# Notebook: a minibinder against the tail fiber assembly protein from Enterobacterales

Target, tail fiber assembly protein (possibly one domain of it): MKLTDENKRKPVITLHSIMEGSSSITQVFYDEDGDWQFFDSEIISETDYMVVGVNQIISVDNSLLFLPDMSLGEKVQRTSKSGGWEKF

Starting minibinder, the first baseline: MEEELKEEFERIKTAVVSFARFLKRLLSRSGFRIRVLEEEEEEEFEELVEELDESDDPESLVETLEKIPSLFGTKGNLATLAKDYVSRKLEEDQ

This is the structural model for those sequences.
Amino acid sequence: MKLTDENKRKPVITLHSIMEGSSSITQVFYDEDGDWQFFDSEIISETDYMVVGVNQIISVDNSLLFLPDMSLGEKVQRTSKSGGWEKF
Amino acid sequence: MEEELKEEFERIKTAVVSFARFLKRLLSRSGFRIRVLEEEEEEEFEELVEELDESDDPESLVETLEKIPSLFGTKGNLATLAKDYVSRKLEEDQ
């Protein structure tokens, strides 16, 4: 599944710190049920989780346009916002 | 008219059950730097998900859904997360 082929309003999970720009997306998950998750590499507080639309997460990080086609259960990471995506 | 209310309830229930399954997977993941559910907590969560799916009316659905925050200790954020997920899920079907 390519993220850019998803419904723009589809709910995805991310972090308040990512949406407000104080942290960067370094990990992306496409889970077994076809839900997307976008995290940094920090320890996550349970109060940091938030839901946004696919269009909103792409809007805050245009590098997500370069995500590979992901199969169910796959996960990718990078060392920085400017780095390439690597399966792990 | 009663059928329309039942259809709307079923759409809402489907979205709520989807959120519960999503949350369970999110919290069950090792290496996500998230609290990992212990085996007993995972079984209790699974029973709550089944109870949600078996709900026949909005009051039962809400009552069961409200049991989930007690497993995590963060009622306010979980309620906001659930509302946002369900609202967007219902809008996606439009």
């Amino acid at each position: 599944m390519k993220l850019t082929d998803e419904n723009k309003r589809k709910p995805v999970i991310t972090l308040h710190s990512i949406m407000e720009g104080s942290s960067s997306i370094t990990q992306v998950f496409y889970d077994e049920d076809g839900d997307w998750q976008f995290f940094d590499s920090e320890i996550i507080s349970e109060t940091d989780y938030m839901v946004v639309g696919v269009n909103q997460i792409i809007s805050v990080d245009n590098s997500l346009l370069f995500l590979p086609d992901m199969s169910l259960g796959e996960k990718v990471q990078r060392t920085s916002k400017s780095g390439g995506w690597e399966k792990f | 008219m009663e059928e329309e209310l039942k259809e709307e309830f079923e759409r809402i229930k489907t979205a709520v059950v989807s959120f519960a399954r999503f949350l369970k997977r999110l919290l069950s993941r090792s290496g996500f730097r998230i609290r990992v559910l212990e085996e007993e907590e995972e079984e209790e969560f699974e029973e709550l998900v089944e109870e949600l799916d078996e709900s026949d009316d909005p009051e039962s659905l809400v009552e069961t859904l409200e049991k989930i925050p007690s497993l995590f200790g963060t009622k306010g954020n979980l309620a906001t997360l659930a509302k946002d997920y369900v609202s967007r899920k219902l809008e996606e079907d439009q």

Every structure and every binding outcome in these notes is computed by a model; none has been measured.

## Helix 1, the loop after it, and helix 4

Variant 1 carries two mutations, R29W in helix 1 and L81Q in helix 4. The sequence containing both is predicted to bind the target more loosely than the baseline. Neither the baseline nor the variant settles into a reliable modelled arrangement, so there are no contacts to compare. L81Q trades a greasy side chain for a polar one and R29W trades a charge for a bulky ring; either could hurt, and the pair cannot be separated. Both are dropped.

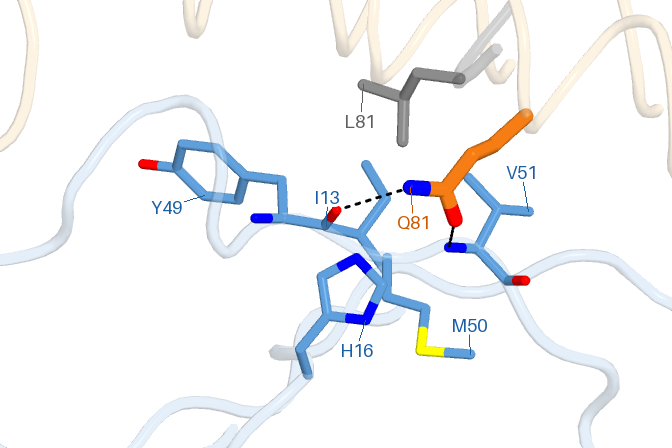
The L81Q mutation in close-up, old side chain gray and new one orange, with the target's Ile13, His16, Tyr49, Met50 and Val51 in blue. In every panel, a dashed line is a polar contact in that particular model; some don't hold up in repeat predictions, and the text doesn't count them.

Variant 2 makes one mutation, R33K, in the loop after helix 1. Our model estimates that R33K does not change binding appreciably. The new Lys33 has no lasting contact with the target, and the baseline offers no dependable contacts for comparison. Arginine and lysine are both long and positively charged, which probably makes this a mild swap. The baseline keeps Arg33.

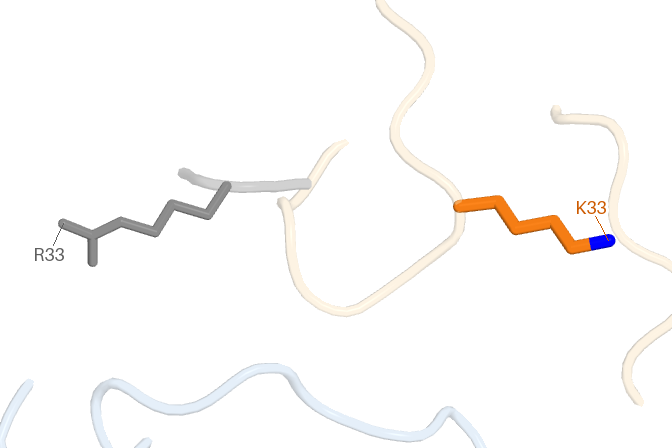
The R33K mutation, with the old binder laid onto the new pose; no target residue lies close enough to be drawn.

Variant 3 makes one mutation, L26T, in helix 1. Once L26T is made, the binder is predicted to grip the target more loosely than the baseline does. Neither complex is modelled reliably, so contacts cannot explain the drop. Threonine is smaller and more polar than leucine, and a loss of greasy surface is a reasonable guess at the cause. Leu26 stays.

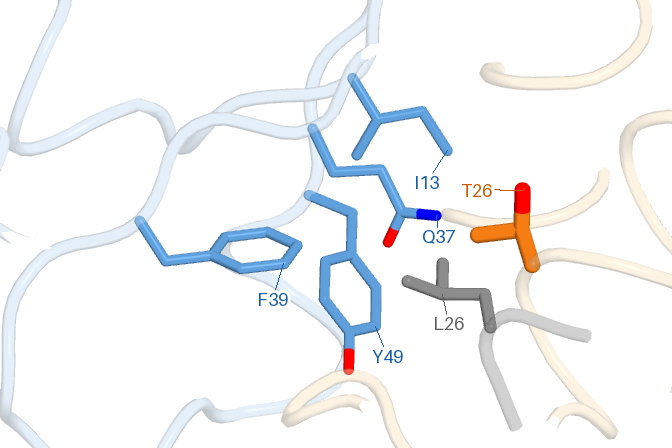
The L26T mutation beside the target's Ile13, Gln37, Phe39 and Tyr49.

## Helix 1 beside the target's Asp33 and Phe29

Variant 4 makes one mutation, S18R, in helix 1. Modelled in complex with the target, the S18R variant is seemingly a stronger binder than the baseline. The complex now has a defined predicted arrangement, in which the side chain of Arg18 lies against the target's Asp33 and hydrogen-bonds to that residue's backbone. A positive side chain near an acidic residue is favorable chemistry, and probably contributes. S18R is carried forward into the new baseline.

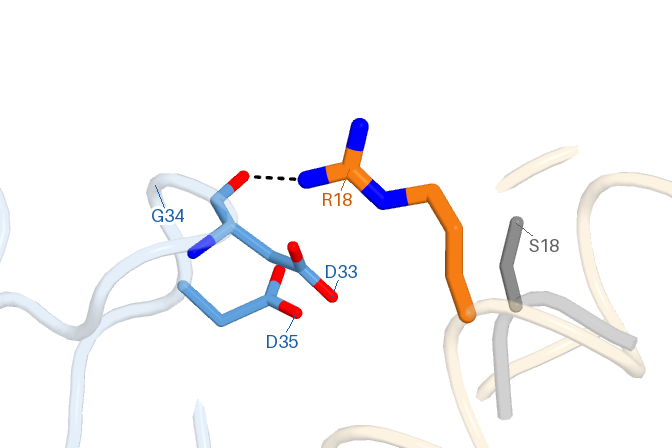
The S18R mutation beside the target's Asp33, Gly34 and Asp35.

Variant 5 adds A82F in helix 4. It would seem that A82F leaves predicted affinity for the target about where it was. Position 82 has no stable contact with the target before or after, so the large new ring finds nothing there to cover. Elsewhere, the binder's Arg21 gains a salt bridge with the target's Asp33, while the binder's Ile34 comes away from the target's Ile44. The baseline keeps Ala82.

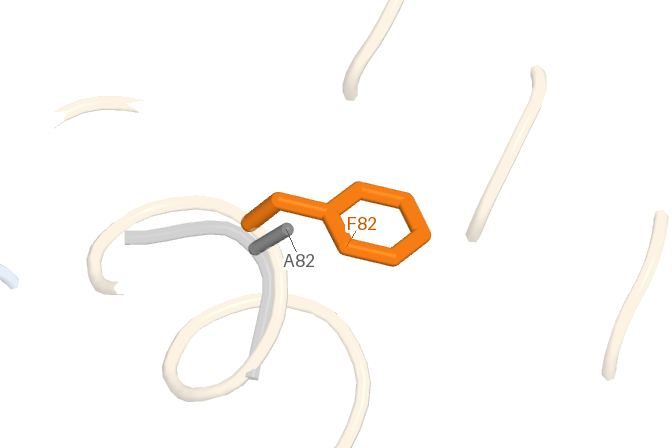
The A82F mutation in close-up; no target residue lies close enough to be drawn.

Variant 6 makes R29S in helix 1. Status of R29S: predicted affinity is roughly retained from the baseline. Arg29 lies against the target's Phe29, and the short Ser29 does not reach it. The binder's Arg33 also leaves the target's Ile43, and its Ile34 leaves Ile44. With contacts lost and none gained, the contacts do not explain why the prediction holds steady. The baseline keeps Arg29.

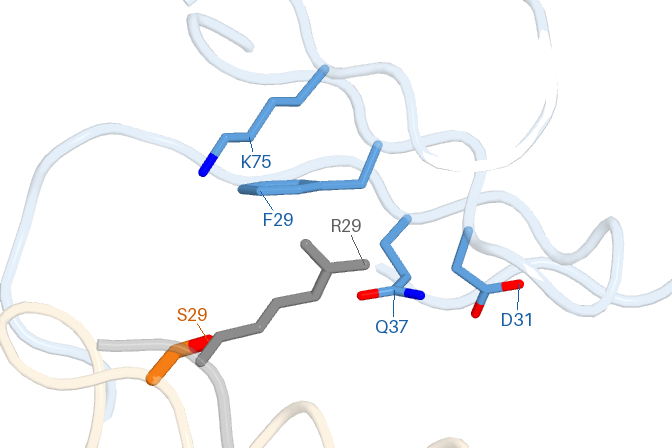
The R29S mutation beside the target's Phe29, Asp31, Gln37 and Lys75.

## Helix 1 at Tyr49, helix 4 at Asn7

Variant 7 pairs L26F in helix 1 with E92K in helix 4. The sequence containing both is predicted to bind the target far more loosely. In the baseline, Leu26 sits against the target's Phe39 and Tyr49, while Glu92 lies on Asn7 and Lys10 and its backbone hydrogen-bonds to Asn7. The variant has no dependable arrangement. Phenylalanine may be too large for its site, and Lys92 would bring positive charge near the target's Lys10; the pair does not say which matters. Neither mutation is kept.

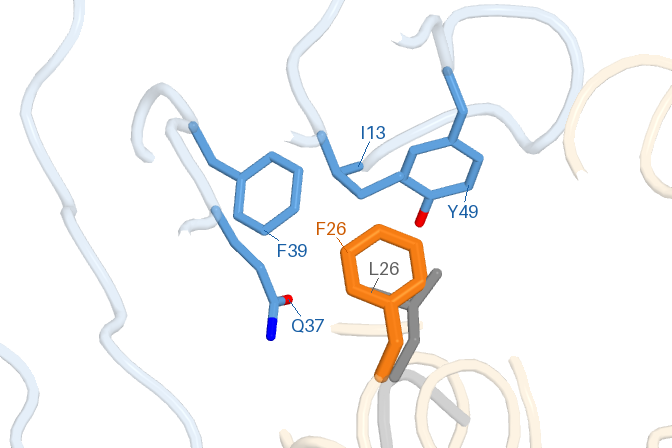
The L26F mutation beside the target's Ile13, Gln37, Phe39 and Tyr49.

## The loop before helix 4, at the target's Glu46

Variant 8 makes one mutation, N77L, in the loop before helix 4. Our model estimates that N77L diminishes binding. In the baseline, the side chain of Asn77 hydrogen-bonds to the backbone of the target's Glu46 and rests on Thr47. Leucine cannot make that hydrogen bond, but the whole modelled arrangement becomes unreliable, so the contacts alone do not settle the cause. Asn77 stays.

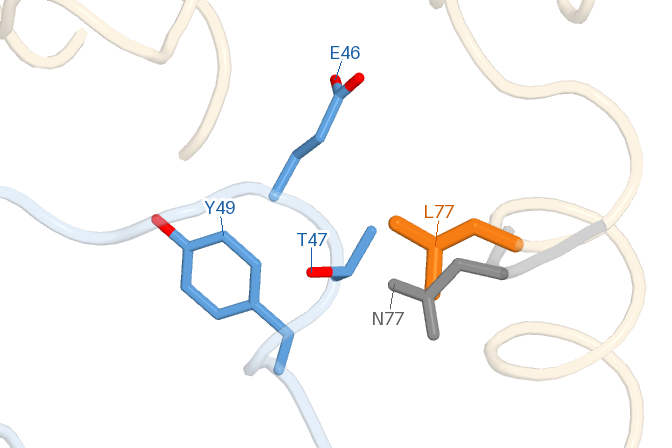
The N77L mutation beside the target's Glu46, Thr47 and Tyr49.

Variant 9 returns to the same loop with N77F, joined by R88M in helix 4. Once both are made, the binder is predicted to grip the target about as tightly as the baseline does. Phe77 gives up the hydrogen bond but covers the target's Glu46 and Thr47. Met88 gives up Arg88's hydrogen bond to Gln56, keeps its cover over Pro11 and Val52, and adds Val51. Greasy contact may be making up for the lost polar contact at both sites. The binder's Arg21 also moves onto Asp33 and its Arg33 onto Ile44. The baseline is unchanged.

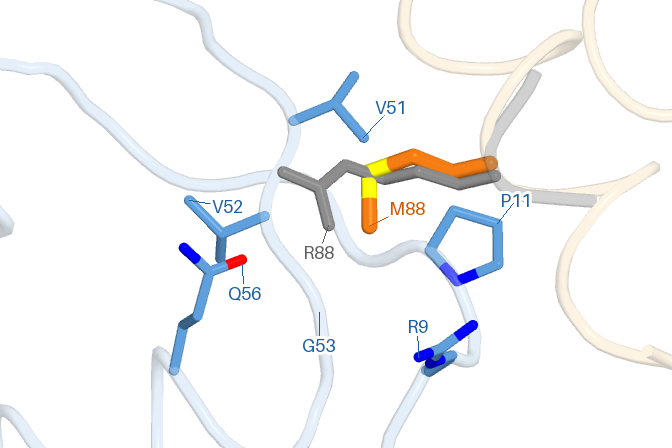
The R88M mutation beside the target's Arg9, Pro11, Val51, Val52, Gly53 and Gln56.

## Tyr85 of helix 4, and the loop at Ile44

Variant 10 pairs I34L, in the loop after helix 1, with Y85N in helix 4. The variant, modelled in complex with the target, is seemingly a far weaker binder. In the baseline, Ile34 lies against the target's Ile44 and Ser45, while Tyr85 covers Pro11 and Asp35 and hydrogen-bonds to Asp35. No reliable arrangement survives the two mutations. Asparagine lacks tyrosine's broad ring, a plausible loss beside a proline, though I34L shares the result. Both are dropped.

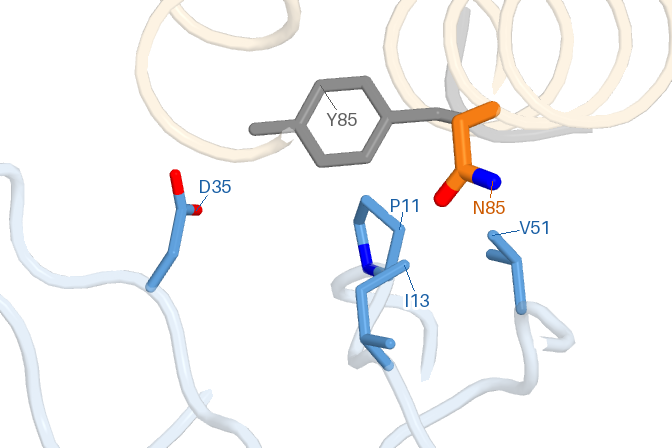
The Y85N mutation, with the variant laid onto the earlier design's pose, beside the target's Pro11, Ile13, Asp35 and Val51.

## Position 26, with helix 4 and the Ile44 loop

Variant 11 pairs L26F in helix 1 with E92N in helix 4. It would seem that this pair leaves predicted affinity for the target far lower. The baseline contacts at stake are again those of Leu26 with the target's Phe39 and Tyr49, and of Glu92 with Asn7 and Lys10. Asn92 is neutral, so a charge clash with Lys10 is not needed for a large loss. That points suspicion at the bulk of Phe26, without proving it. The baseline stands.

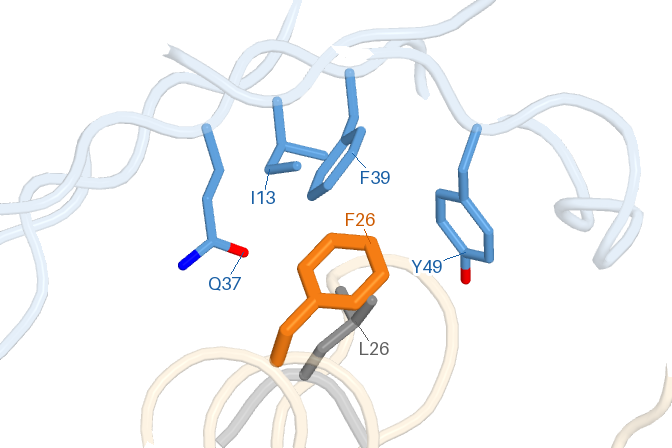
The L26F mutation, this time from the variant with E92N, beside the target's Ile13, Gln37, Phe39 and Tyr49.

Variant 12 pairs L26I in helix 1 with I34S in the following loop. Status of L26I with I34S: predicted affinity is improved over the baseline. Ile26 keeps its place against the target's Tyr49, trades Phe39 for Ile13, and gains a hydrogen bond from its own backbone to Tyr49. Ser34 loses the contacts with Ile44 and Ser45. Binder residue Phe22 now reaches Asp35, while Arg33 leaves Ile43 and Asn77 loses its contacts with Glu46 and Thr47. Isoleucine stays greasy without adding size, which may suit this site, but the gain belongs to the pair. Both mutations are carried forward.

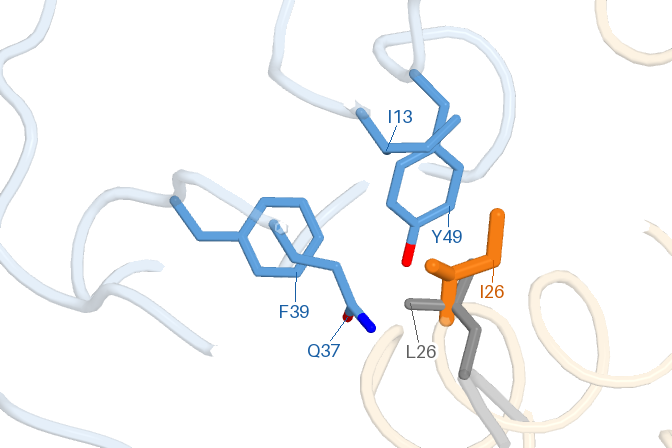
The L26I mutation beside the target's Ile13, Gln37, Phe39 and Tyr49.

Variant 13 makes one mutation, R35E, in the loop after helix 1. The sequence containing R35E is predicted to bind the target with about unchanged tightness. Neither side chain holds any lasting contact with the target. Reversing the charge probably matters little here because no target residue is near enough to feel it strongly. The baseline keeps Arg35.

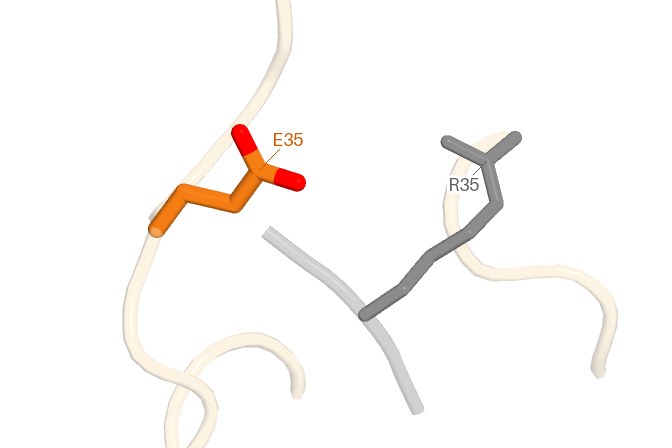
The R35E mutation, with the old binder laid onto the new pose; no target residue lies close enough to be drawn.

## Helix 1 and helix 4 around Asp35

Variant 14 pairs F22Y in helix 1 with Y85M in helix 4. Our model estimates that the pair greatly diminishes binding. In the baseline, Phe22 lies against the target's Ile13, Asp35 and Gln37, and Tyr85 covers Pro11 and Asp35 while hydrogen-bonding to Asp35. The variant loses any dependable arrangement. Methionine has neither tyrosine's ring nor its hydroxyl, which may cost contact with Asp35, but F22Y cannot be ruled out as a cause. Both are dropped.

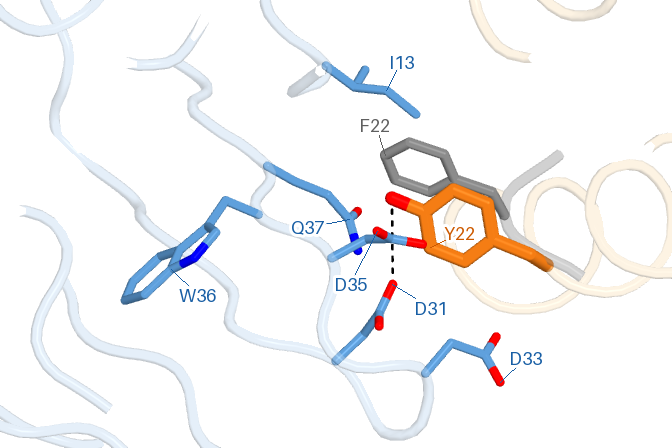
The F22Y mutation beside the target's Ile13, Asp31, Asp33, Asp35, Trp36 and Gln37.

Variant 15 pairs R25H in helix 1 with G31F in the loop after it. Once both are made, the binder is predicted to grip the target about as tightly as the baseline does. Arg25 forms salt bridges with the target's Asp31 and Asp33; His25 still lies on Asp31 and hydrogen-bonds to Asp33. Keeping a polar partner for these acids may soften the swap. Phe31 finds no stable contact, where Gly31 only grazed Ile43. Elsewhere, the binder's Arg21 gains Asp33 and its Phe22 gains Trp36, while its Thr74 loses a hydrogen bond to Glu46 and its Leu81 leaves Val51. The baseline is unchanged.

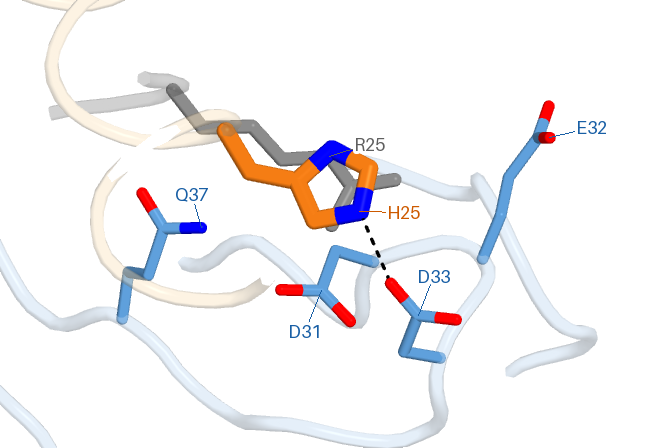
The R25H mutation beside the target's Asp31, Glu32, Asp33 and Gln37.

Variant 16 pairs D84E with Y85L, neighbors in helix 4. Modelled in complex with the target, this variant is seemingly a far weaker binder. Asp84 lies against the target's Val51 in the baseline, and Tyr85 has its contacts with Pro11 and Asp35. Neither set can be traced in the variant, which has no reliable arrangement. Leucine is greasy but cannot hydrogen-bond to Asp35 through its side chain, a possible reason for the loss; D84E keeps the charge but lengthens the side chain. Both are dropped.

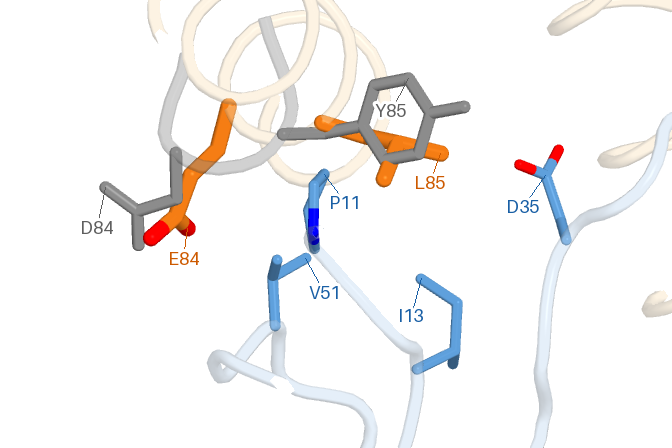
The Y85L and D84E mutations beside the target's Pro11, Ile13, Asp35 and Val51.

## Position 22 and the loop at Tyr49

Variant 17 pairs F22I in helix 1 with S30L in the loop after it. It would seem that this pair leaves predicted affinity for the target far higher. Ile22 keeps its contacts with the target's Ile13 and Asp35 and lets go of Gln37. Ser30 only brushed Ile44 and Tyr49, whereas Leu30 lies firmly against both, along with Ser45 and Glu46. The added greasy surface at position 30 is a likely contributor, though the two mutations were not tested apart. The binder's Arg88 also gains Val51, while Tyr85 loses its hydrogen bond to Asp35. Both mutations are carried forward.

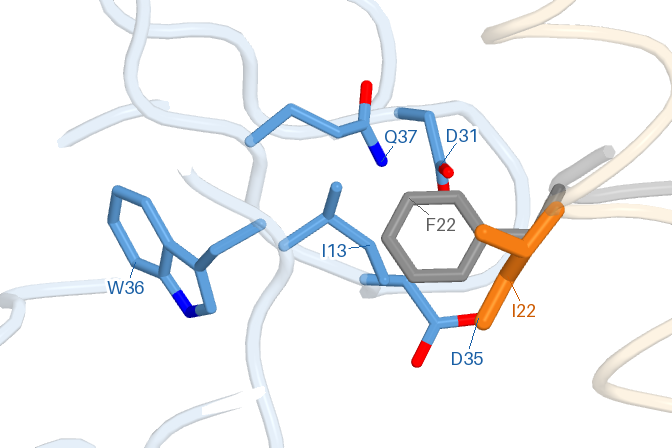
The F22I mutation beside the target's Ile13, Asp31, Asp35, Trp36 and Gln37.

Variant 18 makes one mutation, L27F, in helix 1. Status of L27F: predicted affinity is diminished versus the baseline. Position 27 only skims the target's Tyr49 either way, so the visible changes lie at its neighbors. Ile22 leaves Ile13, and Ile26 loses its backbone hydrogen bond to Tyr49 while gaining Gln37 and Phe39. Arg29 exchanges Phe39 for a hydrogen bond to Gln37. The larger ring may be disturbing how helix 1 sits. Leu27 stays.

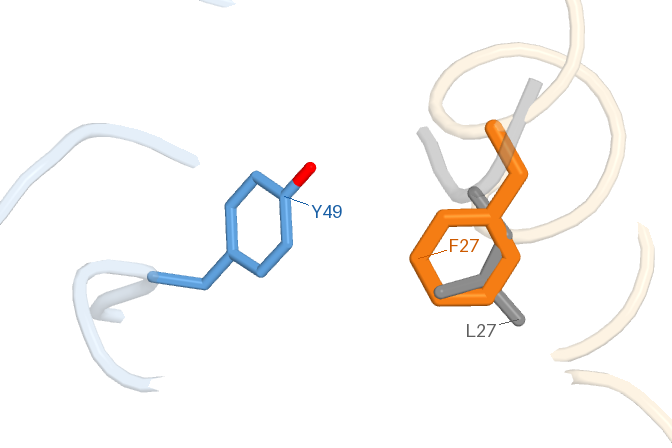
The L27F mutation beside the target's Tyr49.

## Helix 2 and Tyr85

Variant 19 pairs L52V in helix 2 with Y85F in helix 4. The sequence containing both is predicted to bind the target far more loosely. Position 52 has no stable contact with the target before or after, and Phe85 still covers Pro11 as Tyr85 did. Binder residues Arg18 and Arg21 gain contacts with Asp33 and Ile22 gains Gln37, while Ile26 loses its backbone hydrogen bond to Tyr49, and Thr74 and Gly76 lose theirs to Glu46. Those losses fit a weaker grip, but do not clearly account for so large a drop. Both mutations are dropped.

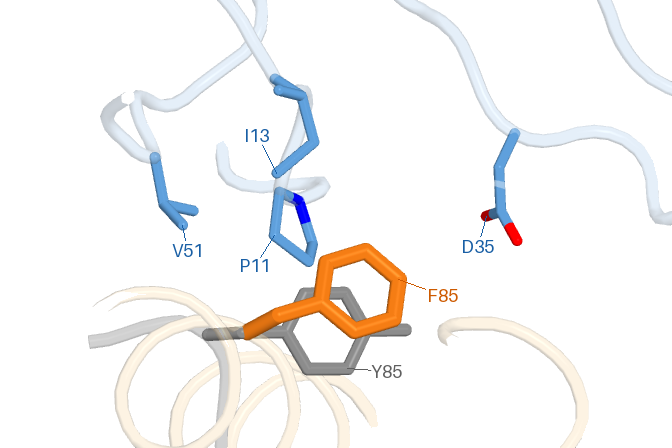
The Y85F mutation beside the target's Pro11, Ile13, Asp35 and Val51.

## The whole interface

The best design overall is the baseline set by variant 17, with S18R, F22I, L26I, S30L and I34S. It is predicted to bind far better than the starting sequence, and its complex is modelled with confidence.

Best minibinder: MEEELKEEFERIKTAVVRFARILKRILSRLGFRSRVLEEEEEEEFEELVEELDESDDPESLVETLEKIPSLFGTKGNLATLAKDYVSRKLEEDQ

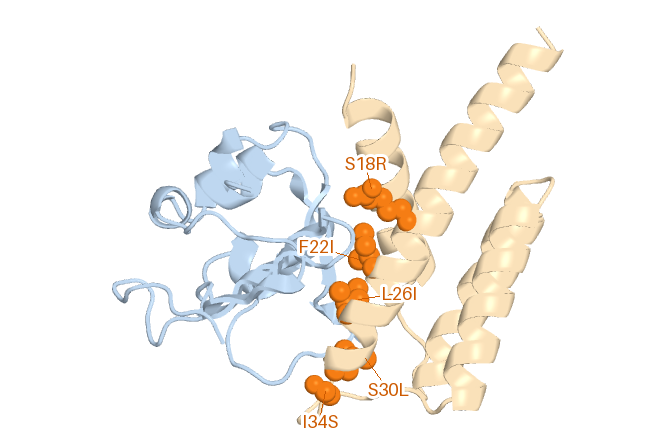
The whole final complex, target pale blue and binder pale orange, with the side chains that differ from the start shown as orange spheres.

## What this target wants from a binder

The predictions favor positive side chains on helix 1 facing the target's acidic strand and loop, Asp31 to Asp35. Arginine at position 18 is the clearest case, since it was tested alone; in the final model it forms a salt bridge with Asp35. Arg25 pairs with Asp31 and Asp33, though histidine was tolerated alongside G31F. Arg29 looks less essential, because serine alone changed little.

Between those charges, helix 1 favors compact greasy residues. Isoleucine at 22 and 26 meets the target's Ile13 and Tyr49, although each arrived with a partner mutation. At 26, threonine alone was predicted to be worse, and phenylalanine appeared only in variants with large losses. Leu27 is best left alone, as phenylalanine there was unfavorable by itself. In the next loop, leucine at 30 covers Ile44 and Tyr49, again with its share of the gain unproven.

On helix 4, the advice is to keep Tyr85 against Pro11. Asparagine, methionine, leucine and phenylalanine all coincided with large predicted losses, always beside another mutation. Leu81 and Arg88 add cover over the target's Val51, and Arg88 reaches Gln56, though methionine at 88 was tolerated together with N77F. Glu92 sits suitably near Lys10; its replacements were tried only with L26F, so its own weight is unknown. At 77, leucine alone was unfavorable.

Positions 35 and 82 offer little leverage: they lack lasting target contact, and their mutations barely moved the prediction. R33K was similarly quiet. The broad things to avoid are extra bulk at 26 and 27, polar replacements for the greasy residues of helix 1, and any casual change to Tyr85.